This talk follows a nanobody as it is edited against a bacterial response regulator, a protein with a CheY-like receiver domain, an AAA-type ATPase domain and a DNA-binding domain. The sequence we use may cover just one of these.

The target chain reads: MDPQTRIVLIDDDQDACDLLKMQLEDTGRMLVRYNTNGAEALNFITQELPDIAILDINMPDTHGVEIASMLAENSATSSIPILYLSGMVTPDEAGNMARGENTPSLISKGSPIEELIAAIDNLTTS

The nanobody we begin with reads: QVQLVESGGGLVQPGGSLRLSCVASGFTFKYYTMNWFRQAPGKEREFVAGVYPAGLGTYYADSVKGRFTVSRDDAKNTVYLQMNSLKPEDTGVYYCKRDENPRDPELWGQGTQVTVSS

Structure prediction before any mutation:
Amino acid sequence: MDPQTRIVLIDDDQDACDLLKMQLEDTGRMLVRYNTNGAEALNFITQELPDIAILDINMPDTHGVEIASMLAENSATSSIPILYLSGMVTPDEAGNMARGENTPSLISKGSPIEELIAAIDNLTTS
Amino acid sequence: QVQLVESGGGLVQPGGSLRLSCVASGFTFKYYTMNWFRQAPGKEREFVAGVYPAGLGTYYADSVKGRFTVSRDDAKNTVYLQMNSLKPEDTGVYYCKRDENPRDPELWGQGTQVTVSS
Repeated sequence: MDPQTRIVLIDDDQDACDLLKMQLEDTGRMLVRYNTNGAEALNFITQELPDIAILDINMPDTHGVEIASMLAENSATSSIPILYLSGMVTPDEAGNMARGENTPSLISKGSPIEELIAAIDNLTTS
Repeated sequence: QVQLVESGGGLVQPGGSLRLSCVASGFTFKYYTMNWFRQAPGKEREFVAGVYPAGLGTYYADSVKGRFTVSRDDAKNTVYLQMNSLKPEDTGVYYCKRDENPRDPELWGQGTQVTVSS
């Protein structure tokens, strides 16, 4: 794959953002920009127009679900896939969650990076 | 006023069922993860079940998996806990909790008593 997957990450934990950025970019095929301020997330994503947005479910200023709702209302961003991060479940519990047919993907922050990479690939490939 | 109000507790025989409700007011309920905790006499509060917003899923403590079901109705600002196959070990005060957020401090309801006794 010659073109790189452009990822926007919104998470208030800068150390987590730095680590995830490094791990994802280490694949050689992903470019990550992040913003630790949930209040800036909508504008940031709209300026970046990434291939996928990864949103922490709970942030200090704005909930990830709220951001996703606003993105869906704007035609410029409504097609951007959303992947949620949660610290509330273990990887085993995330795999056993009951979900609806059209539920967006959710990944535990404690999951191996390979699980996150696979989720990104699944949501961004046609 | 920002508050959570639990109801539906009571006395039930082992093997019975109860349905708890928690009505939220004063905040935008549909954006928050909601949890149930319980506290037995002389013990610390323990996690029971949680439900994410936007249909993202539910999750449970190992001790209640397969017996309890958490759900929500965003139109009614209400979270529910269906408790089946109740055991004496399930006895305690059940609390509804809004997941914490640095903008919004942790919020608990007053609790509703569940007693499982023959």

Residues are numbered straight along each chain. Every structure and every verdict on binding here is calculated, not measured, so whether any of these designs really binds is unknown.

Here is how the starting design is modelled to sit. In CDR1, the binder's Y31 and Y32 lie against the target's H63, and Y31 also reaches E66. In CDR2, Y52 is the centerpiece: it packs among the target's I57, M88, V89, M97 and L106, and hydrogen-bonds to S86. Around it, P53 and A54 touch V65, L56 meets Y84, P104 and L106, and Y59 covers M88 and V89. CDR3 runs along a target loop, with D99 hydrogen-bonded to N58, N101 to the backbone of M59, P102 on P60, and R103 on P60 and D61.

The first variant carries Y31F + D99V + N101L. The old Y31 touches H63 and E66, while D99 and N101 supply the two CDR3 hydrogen bonds. Next to the parent sequence, this variant is predicted to bind the target better, so it becomes the new parent. F31 keeps H63 and E66, adds V65, and its backbone hydrogen-bonds to H63. V99 now packs on M88, and L101 on N58, D61, T62 and H63. Perhaps leucine's broader nonpolar contact repays the lost hydrogen bond, but the three edits arrive together.

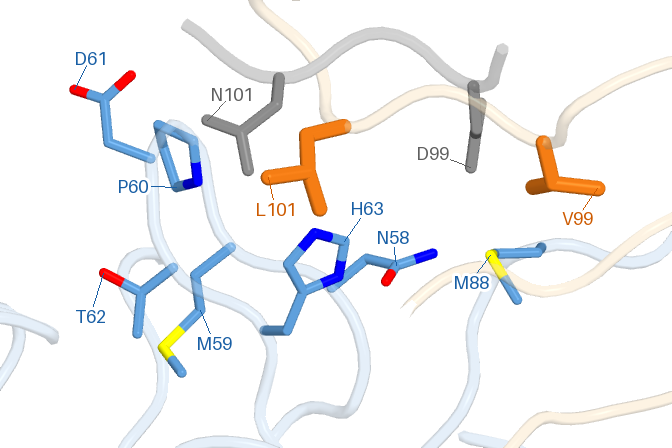
D99V and N101L in close-up, with the old side chains in gray, the new ones in orange, and target residues including N58, D61, H63 and M88 in blue. The close-ups each come from a single predicted structure, whose polar contacts are dashed; the text counts only contacts that most of the models share.

Next comes F31Y + Y32G + A54F. In the parent sequence F31 covers H63, V65 and E66, Y32 rests on H63, and A54 touches V65. Following these edits, this binder is predicted to bind the target far more weakly, and the parent stays. The model no longer settles on a trustworthy placement, so there are no new contacts to read. Glycine has no side chain to offer H63, which may be part of the trouble.

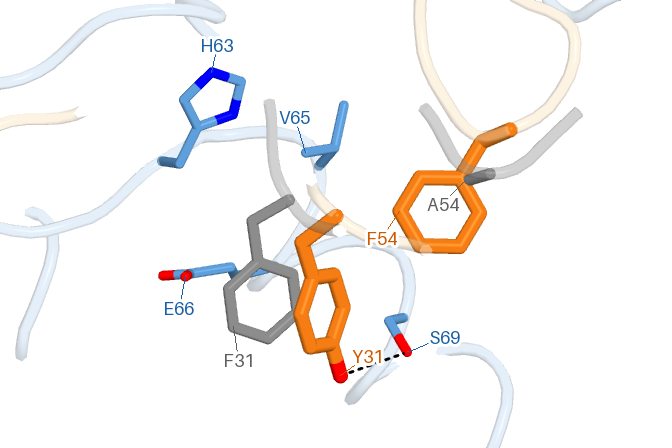
F31Y and A54F in close-up, near the target's H63, V65, E66 and S69.

Now a single edit, L101V. The leucine packs on N58, D61, T62 and H63. L101V leaves us with a weaker binder, by the model's prediction, and we keep the parent sequence. V101 holds on to N58 alone, and F31's backbone hydrogen bond to H63 disappears too. Valine is shorter than leucine, so it probably cannot cover the same stretch of loop.

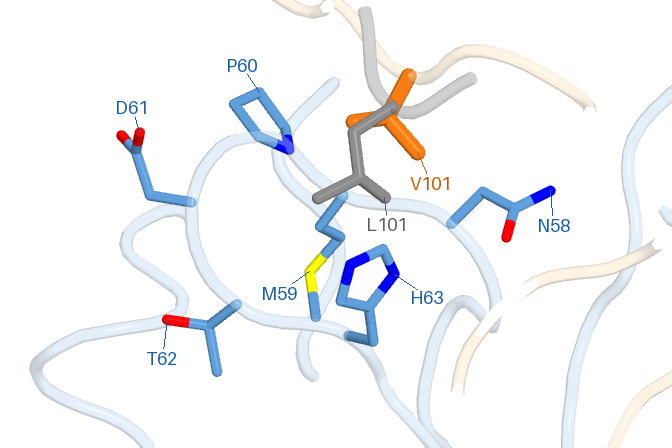
L101V in close-up, along the target loop from N58 to H63.

The next variant is Y52F + V99Y + P102M. Y52 sits among I57, S86, M88, M97 and L106 with its hydrogen bond to S86; V99 touches M88; P102 touches M59 and P60. The predicted effect on target engagement is a reduction relative to the parent sequence, which stays in place. F52 gives up the hydrogen bond but keeps most of the packing and adds V89. Y99 reaches N58 as well as M88, and M102 gains a backbone-to-backbone hydrogen bond with P60 while leaving M59. These contacts don't single out a culprit.

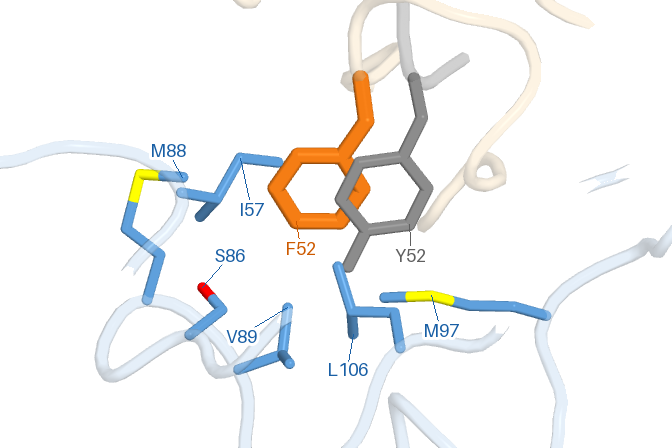
Y52F in close-up, among the target's I57, S86, M88, V89, M97 and L106.

Then F31M + Y52E + T58K. F31 and Y52 have the contacts we know, and T58 makes no lasting contact with the target. One would expect this variant, compared with the parent sequence, to bind the target far more weakly, and it is not carried forward. The model finds no reliable placement. A likely contributor is glutamate at 52, which would put a negative charge among mostly nonpolar target side chains.

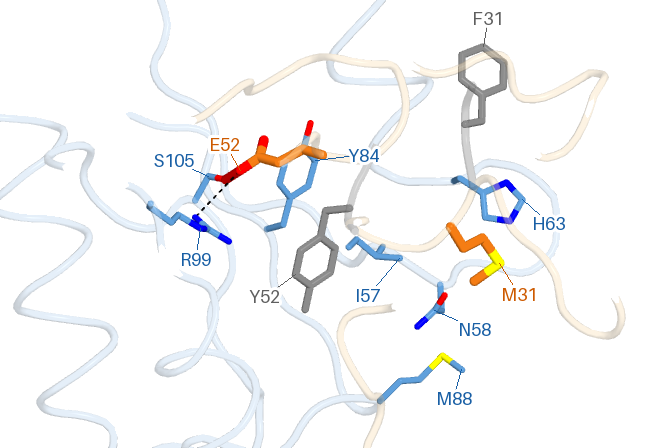
F31M and Y52E in close-up, with target residues including I57, H63, Y84 and M88.

Here is F31T + Y52V, at the same two aromatic positions: F31 over H63, V65 and E66, and Y52 in the patch around I57 and L106. Next to the parent sequence, this variant is predicted to bind the target far worse, so the parent stands. Again, no dependable pose emerges. Both edits swap a ring for a small side chain, and lost contact area is the probable reason, though we can't divide the blame.

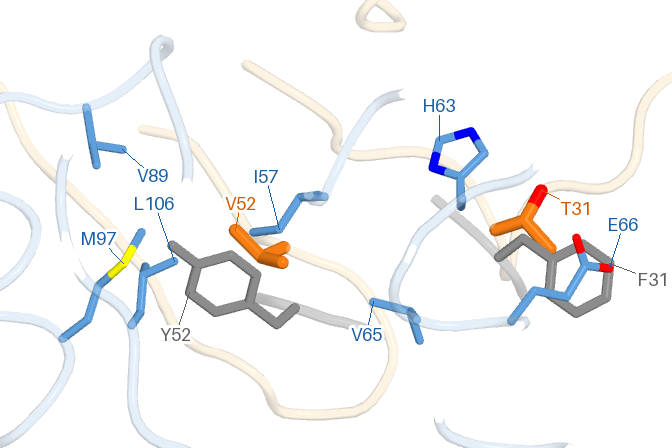
F31T and Y52V in close-up, with target residues including I57, H63, V65, M97 and L106.

A single edit again, and a small one: E100D. The old glutamate only grazes the target's N58. Following E100D, this binder is predicted to bind the target more strongly, and it becomes the parent sequence. Yet D100 makes no lasting contact with the target at all. The charge is unchanged and the side chain is merely shorter, so the contacts do not explain the gain.

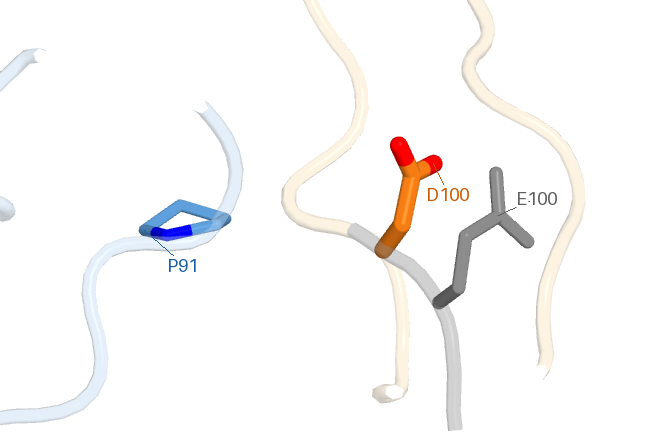
E100D in close-up, near the target's P91.

On that new parent, we have F31Y + Y52F. F31 still covers H63, V65 and E66, with its backbone hydrogen bond to H63, while Y52 is now modelled touching only I57 and L106. The pair leaves a weaker binder, as predicted, and is dropped. The contacts look fine: Y31 repeats everything F31 did, and F52 spreads over I57, S86, M88, V89, M97 and L106. On the other side, L101 and R103 both let go of P60. Nothing here clearly accounts for the loss.

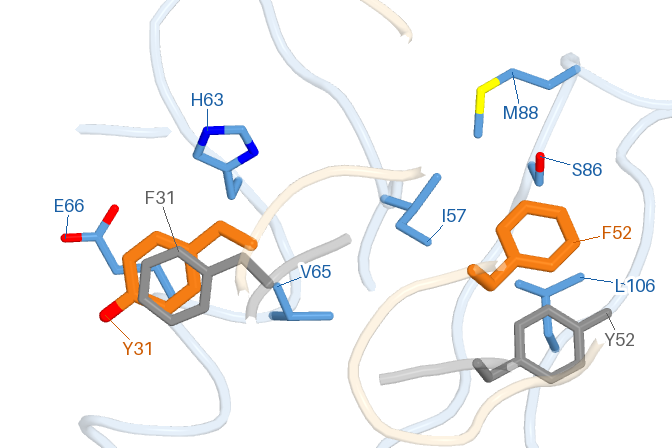
F31Y and Y52F in close-up, with target residues including I57, H63, E66, M88 and L106.

Next, Y52F + Y59F + V99E. Y52 touches I57 and L106, Y59 has no steady partner, and V99 just brushes N58. The predicted effect on target engagement is an improvement relative to the parent sequence, so all three edits are carried forward. F52 again spreads across the patch from I57 to L106, F59 packs on V89, and E99 lies against M88. Two rings without hydroxyls may suit these mostly nonpolar neighbors, but no variant separates the three edits.

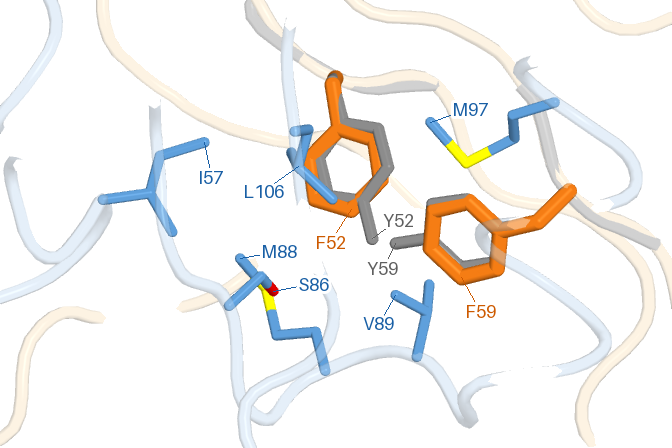
Y52F and Y59F in close-up, with the old binder laid onto the new pose, around the target's I57, M88, V89, M97 and L106.

Back to position 101, with L101M alone. The leucine packs on N58, D61, T62 and H63. One would expect the L101M variant, compared with the parent sequence, to bind the target more weakly, and the parent is kept. M101 keeps D61, T62 and H63 but leaves N58, while E99 moves from M88 to N58. Methionine is nonpolar too, so polarity is not the issue; its more flexible chain may simply fit less well.

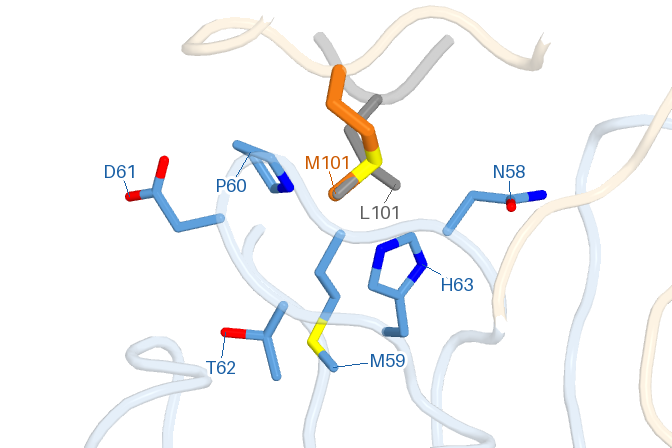
L101M in close-up, along the target loop from N58 to H63.

Now F52Q + P102M + R103V. F52 fills the patch, P102 sits on P60, and R103 packs on P60 and D61 and forms a salt bridge with D61. Next to the parent sequence, this variant is predicted to bind the target far worse, and it goes no further. The model loses its confident placement. Glutamine's polar end is a poor match for the nonpolar patch, which plausibly matters, although two other contacts change as well.

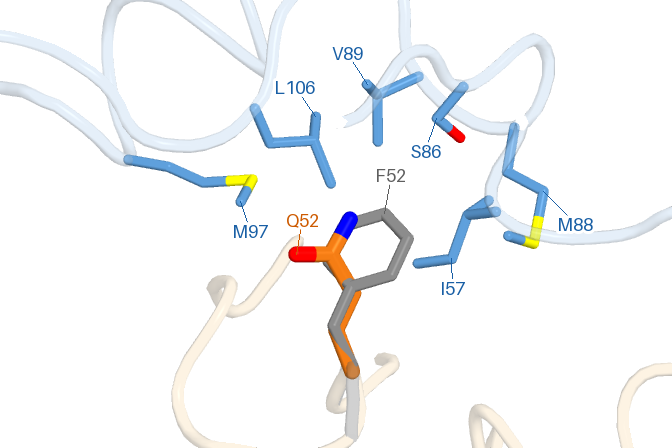
F52Q in close-up, with the variant laid onto the earlier design's pose, near the target's I57, S86, M88, V89, M97 and L106.

The next one is Y32P + F52I + R103H. Y32 rests on H63, F52 fills the patch, and R103 pairs with D61. Following these edits, this binder is predicted to bind the target far more weakly, and the parent sequence stays. No pose can be trusted here either. Isoleucine is nonpolar but has no ring, so greasiness alone may not be enough at 52; the company it keeps leaves that open.

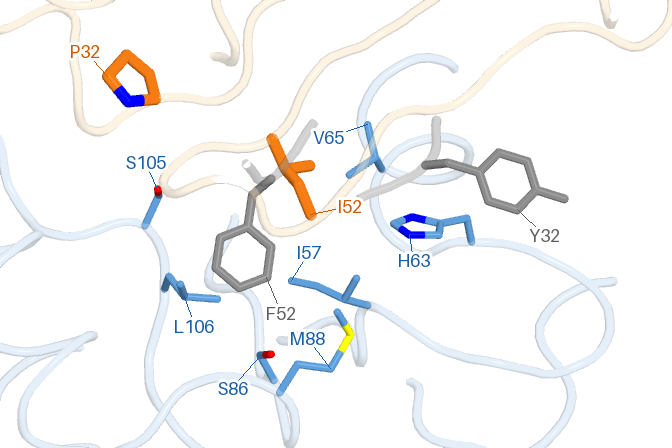
Y32P and F52I in close-up, with target residues including I57, H63, V65, M88 and L106.

Here we have F31Y + F59Y + L101N. F31 covers H63, V65 and E66, F59 packs on V89, and L101 packs on its four loop residues. The trio leaves a much weaker binder, by prediction, and is set aside. This time there is a pose to read. Y31 loses V65 and the backbone hydrogen bond, and Y59 keeps V89 and adds M97. N101 hydrogen-bonds to the backbone of M59 and packs only on P60. Trading leucine's nonpolar packing for that one polar link is a likely part of the cost.

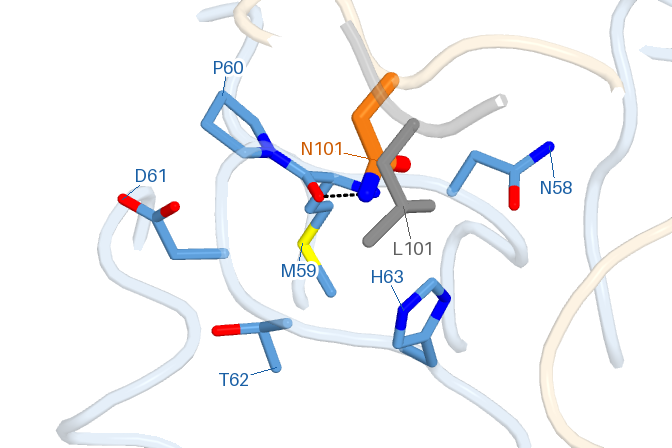
L101N in close-up, along the target loop from N58 to H63.

Consider L56V + G57V + L101M. L56 packs on Y84 and L106, G57 grazes M97, and L101 lies along the loop. The predicted effect on target engagement is a large reduction relative to the parent sequence, which we keep. There is no reliable pose. We have seen L101M alone, with a milder predicted loss, so the two valines probably add to the damage, by a route we can't see.

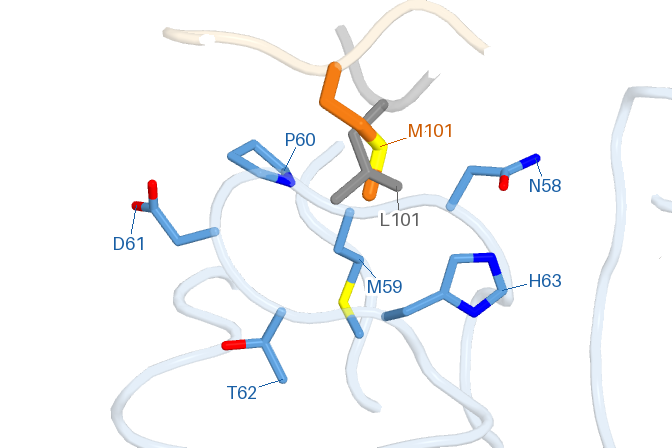
L101M in close-up, along the target loop from N58 to H63.

Next, G57A + F59M. G57 barely meets M97, and F59 packs on V89. One would expect this variant, compared with the parent sequence, to bind the target more weakly, so the parent remains. M59 actually reaches both V89 and E93, and A57 brushes several residues around them. But the whole pose shifts: F52 loses M88 and M97, and T33 loses M88. The local gains probably don't repay what the central ring gives up.

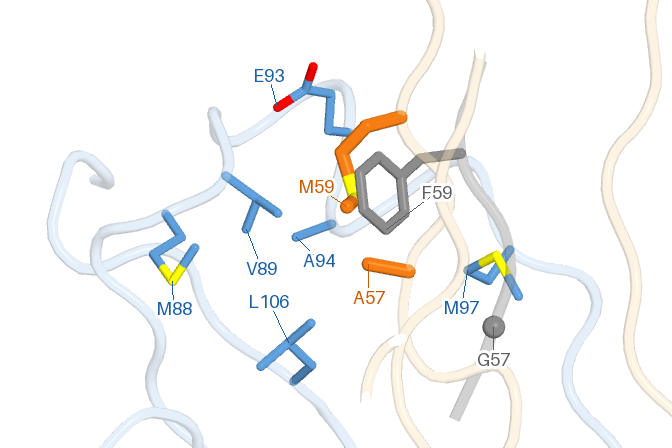
G57A and F59M in close-up, with target residues including V89, E93, M97 and L106.

Then F52H + L56F. F52 fills the patch, and L56 packs beside it on Y84 and L106. Next to the parent sequence, this variant is predicted to bind the target far worse, and it is not kept. The placement becomes unreliable. Histidine does have a ring, but a more polar one, which may sit badly among these side chains. The bulkier F56 could equally be at fault.

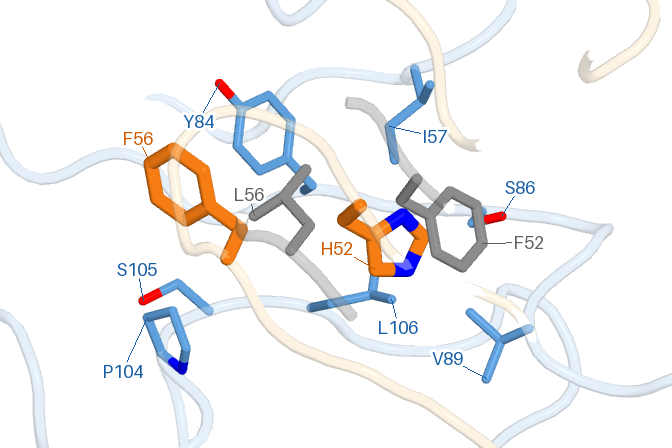
F52H and L56F in close-up, with target residues including I57, Y84, V89, P104 and L106.

Now F31Y + E99D + L101N. F31 covers H63, V65 and E66, E99 packs on M88, and L101 lies along the loop. Following these edits, this binder is predicted to bind the target far more weakly, and the parent sequence holds. D99 keeps M88, and its backbone hydrogen-bonds to N58. N101 hydrogen-bonds to the backbone of N58 and packs on M59 and P60, while R103 swaps its salt bridge from D61 to D12. As before with asparagine at 101, new polar links seem not to make up for the missing leucine.

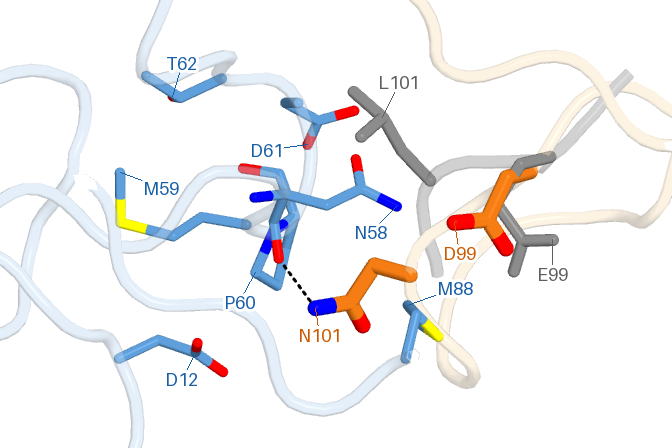
E99D and L101N in close-up, with target residues including D12, N58, D61, H63 and M88.

Next is T58A + R103G. T58 barely meets M97, while R103 packs on P60 and D61 and holds the salt bridge. The pair leaves a stronger binder, as predicted, and becomes the parent sequence. A58 still only grazes M97, and G103 has no lasting contact. P102 now adds N58 and M59 to P60, but the binder's D104 ends up near D61, a like charge. On paper a salt bridge is lost, so the contacts don't readily explain the gain.

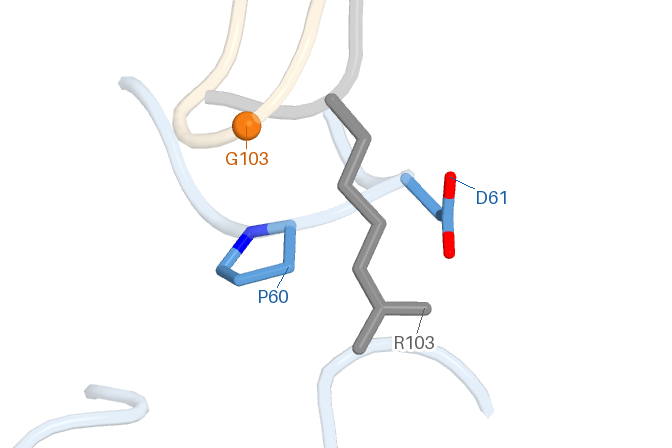
R103G in close-up, beside the target's P60 and D61.

That completes the run, and this latest variant is the overall best, predicted to bind far better than the starting design. It differs from the start by Y31F, Y52F, T58A, Y59F, D99E, E100D, N101L and R103G.

The best design reads: QVQLVESGGGLVQPGGSLRLSCVASGFTFKFYTMNWFRQAPGKEREFVAGVFPAGLGAFYADSVKGRFTVSRDDAKNTVYLQMNSLKPEDTGVYYCKREDLPGDPELWGQGTQVTVSS

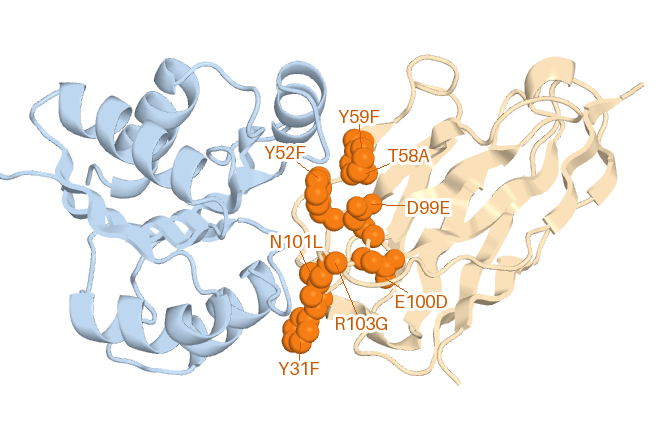
The whole final complex, with the target in pale blue, the binder in pale orange, and the side chains that differ from the start as orange spheres.

So what does this target want from a binder? The predictions favor a large, mostly nonpolar ring at binder position 52, set among the target's I57, M88, V89, M97 and L106. Tyrosine and phenylalanine both appear in strong designs; glutamate, glutamine, histidine, valine and isoleucine appear only in variants that fall far behind, though always alongside other edits.

Position 101 gives the cleanest lesson. Leucine is favored along the target's N58 to H63 loop, since valine and methionine each lose when tried alone, and asparagine sits in two poor combinations.

In CDR1, the predictions lean toward phenylalanine at 31 and tyrosine at 32, both against the target's H63. Around the central ring, they lean toward leucine at 56, glycine at 57 and phenylalanine at 59. Every one of these was tested only in company, so hold them loosely.

The edge of CDR3 is less settled. Position 99 accepts valine or glutamate in improved designs, and aspartate at 100 is favored by a clean single edit without an obvious contact to explain it. Proline at 102 looks worth keeping, as methionine appears only in losing combinations. At 103, the salt bridge to the target's D61 appears dispensable, at least when glycine arrives together with alanine at 58.

What to avoid, then, is charge, strong polarity or a small side chain at 52, and a shorter or polar replacement for the leucine at 101. And a new hydrogen bond is no guarantee: several variants here gain one and are still predicted to bind more weakly.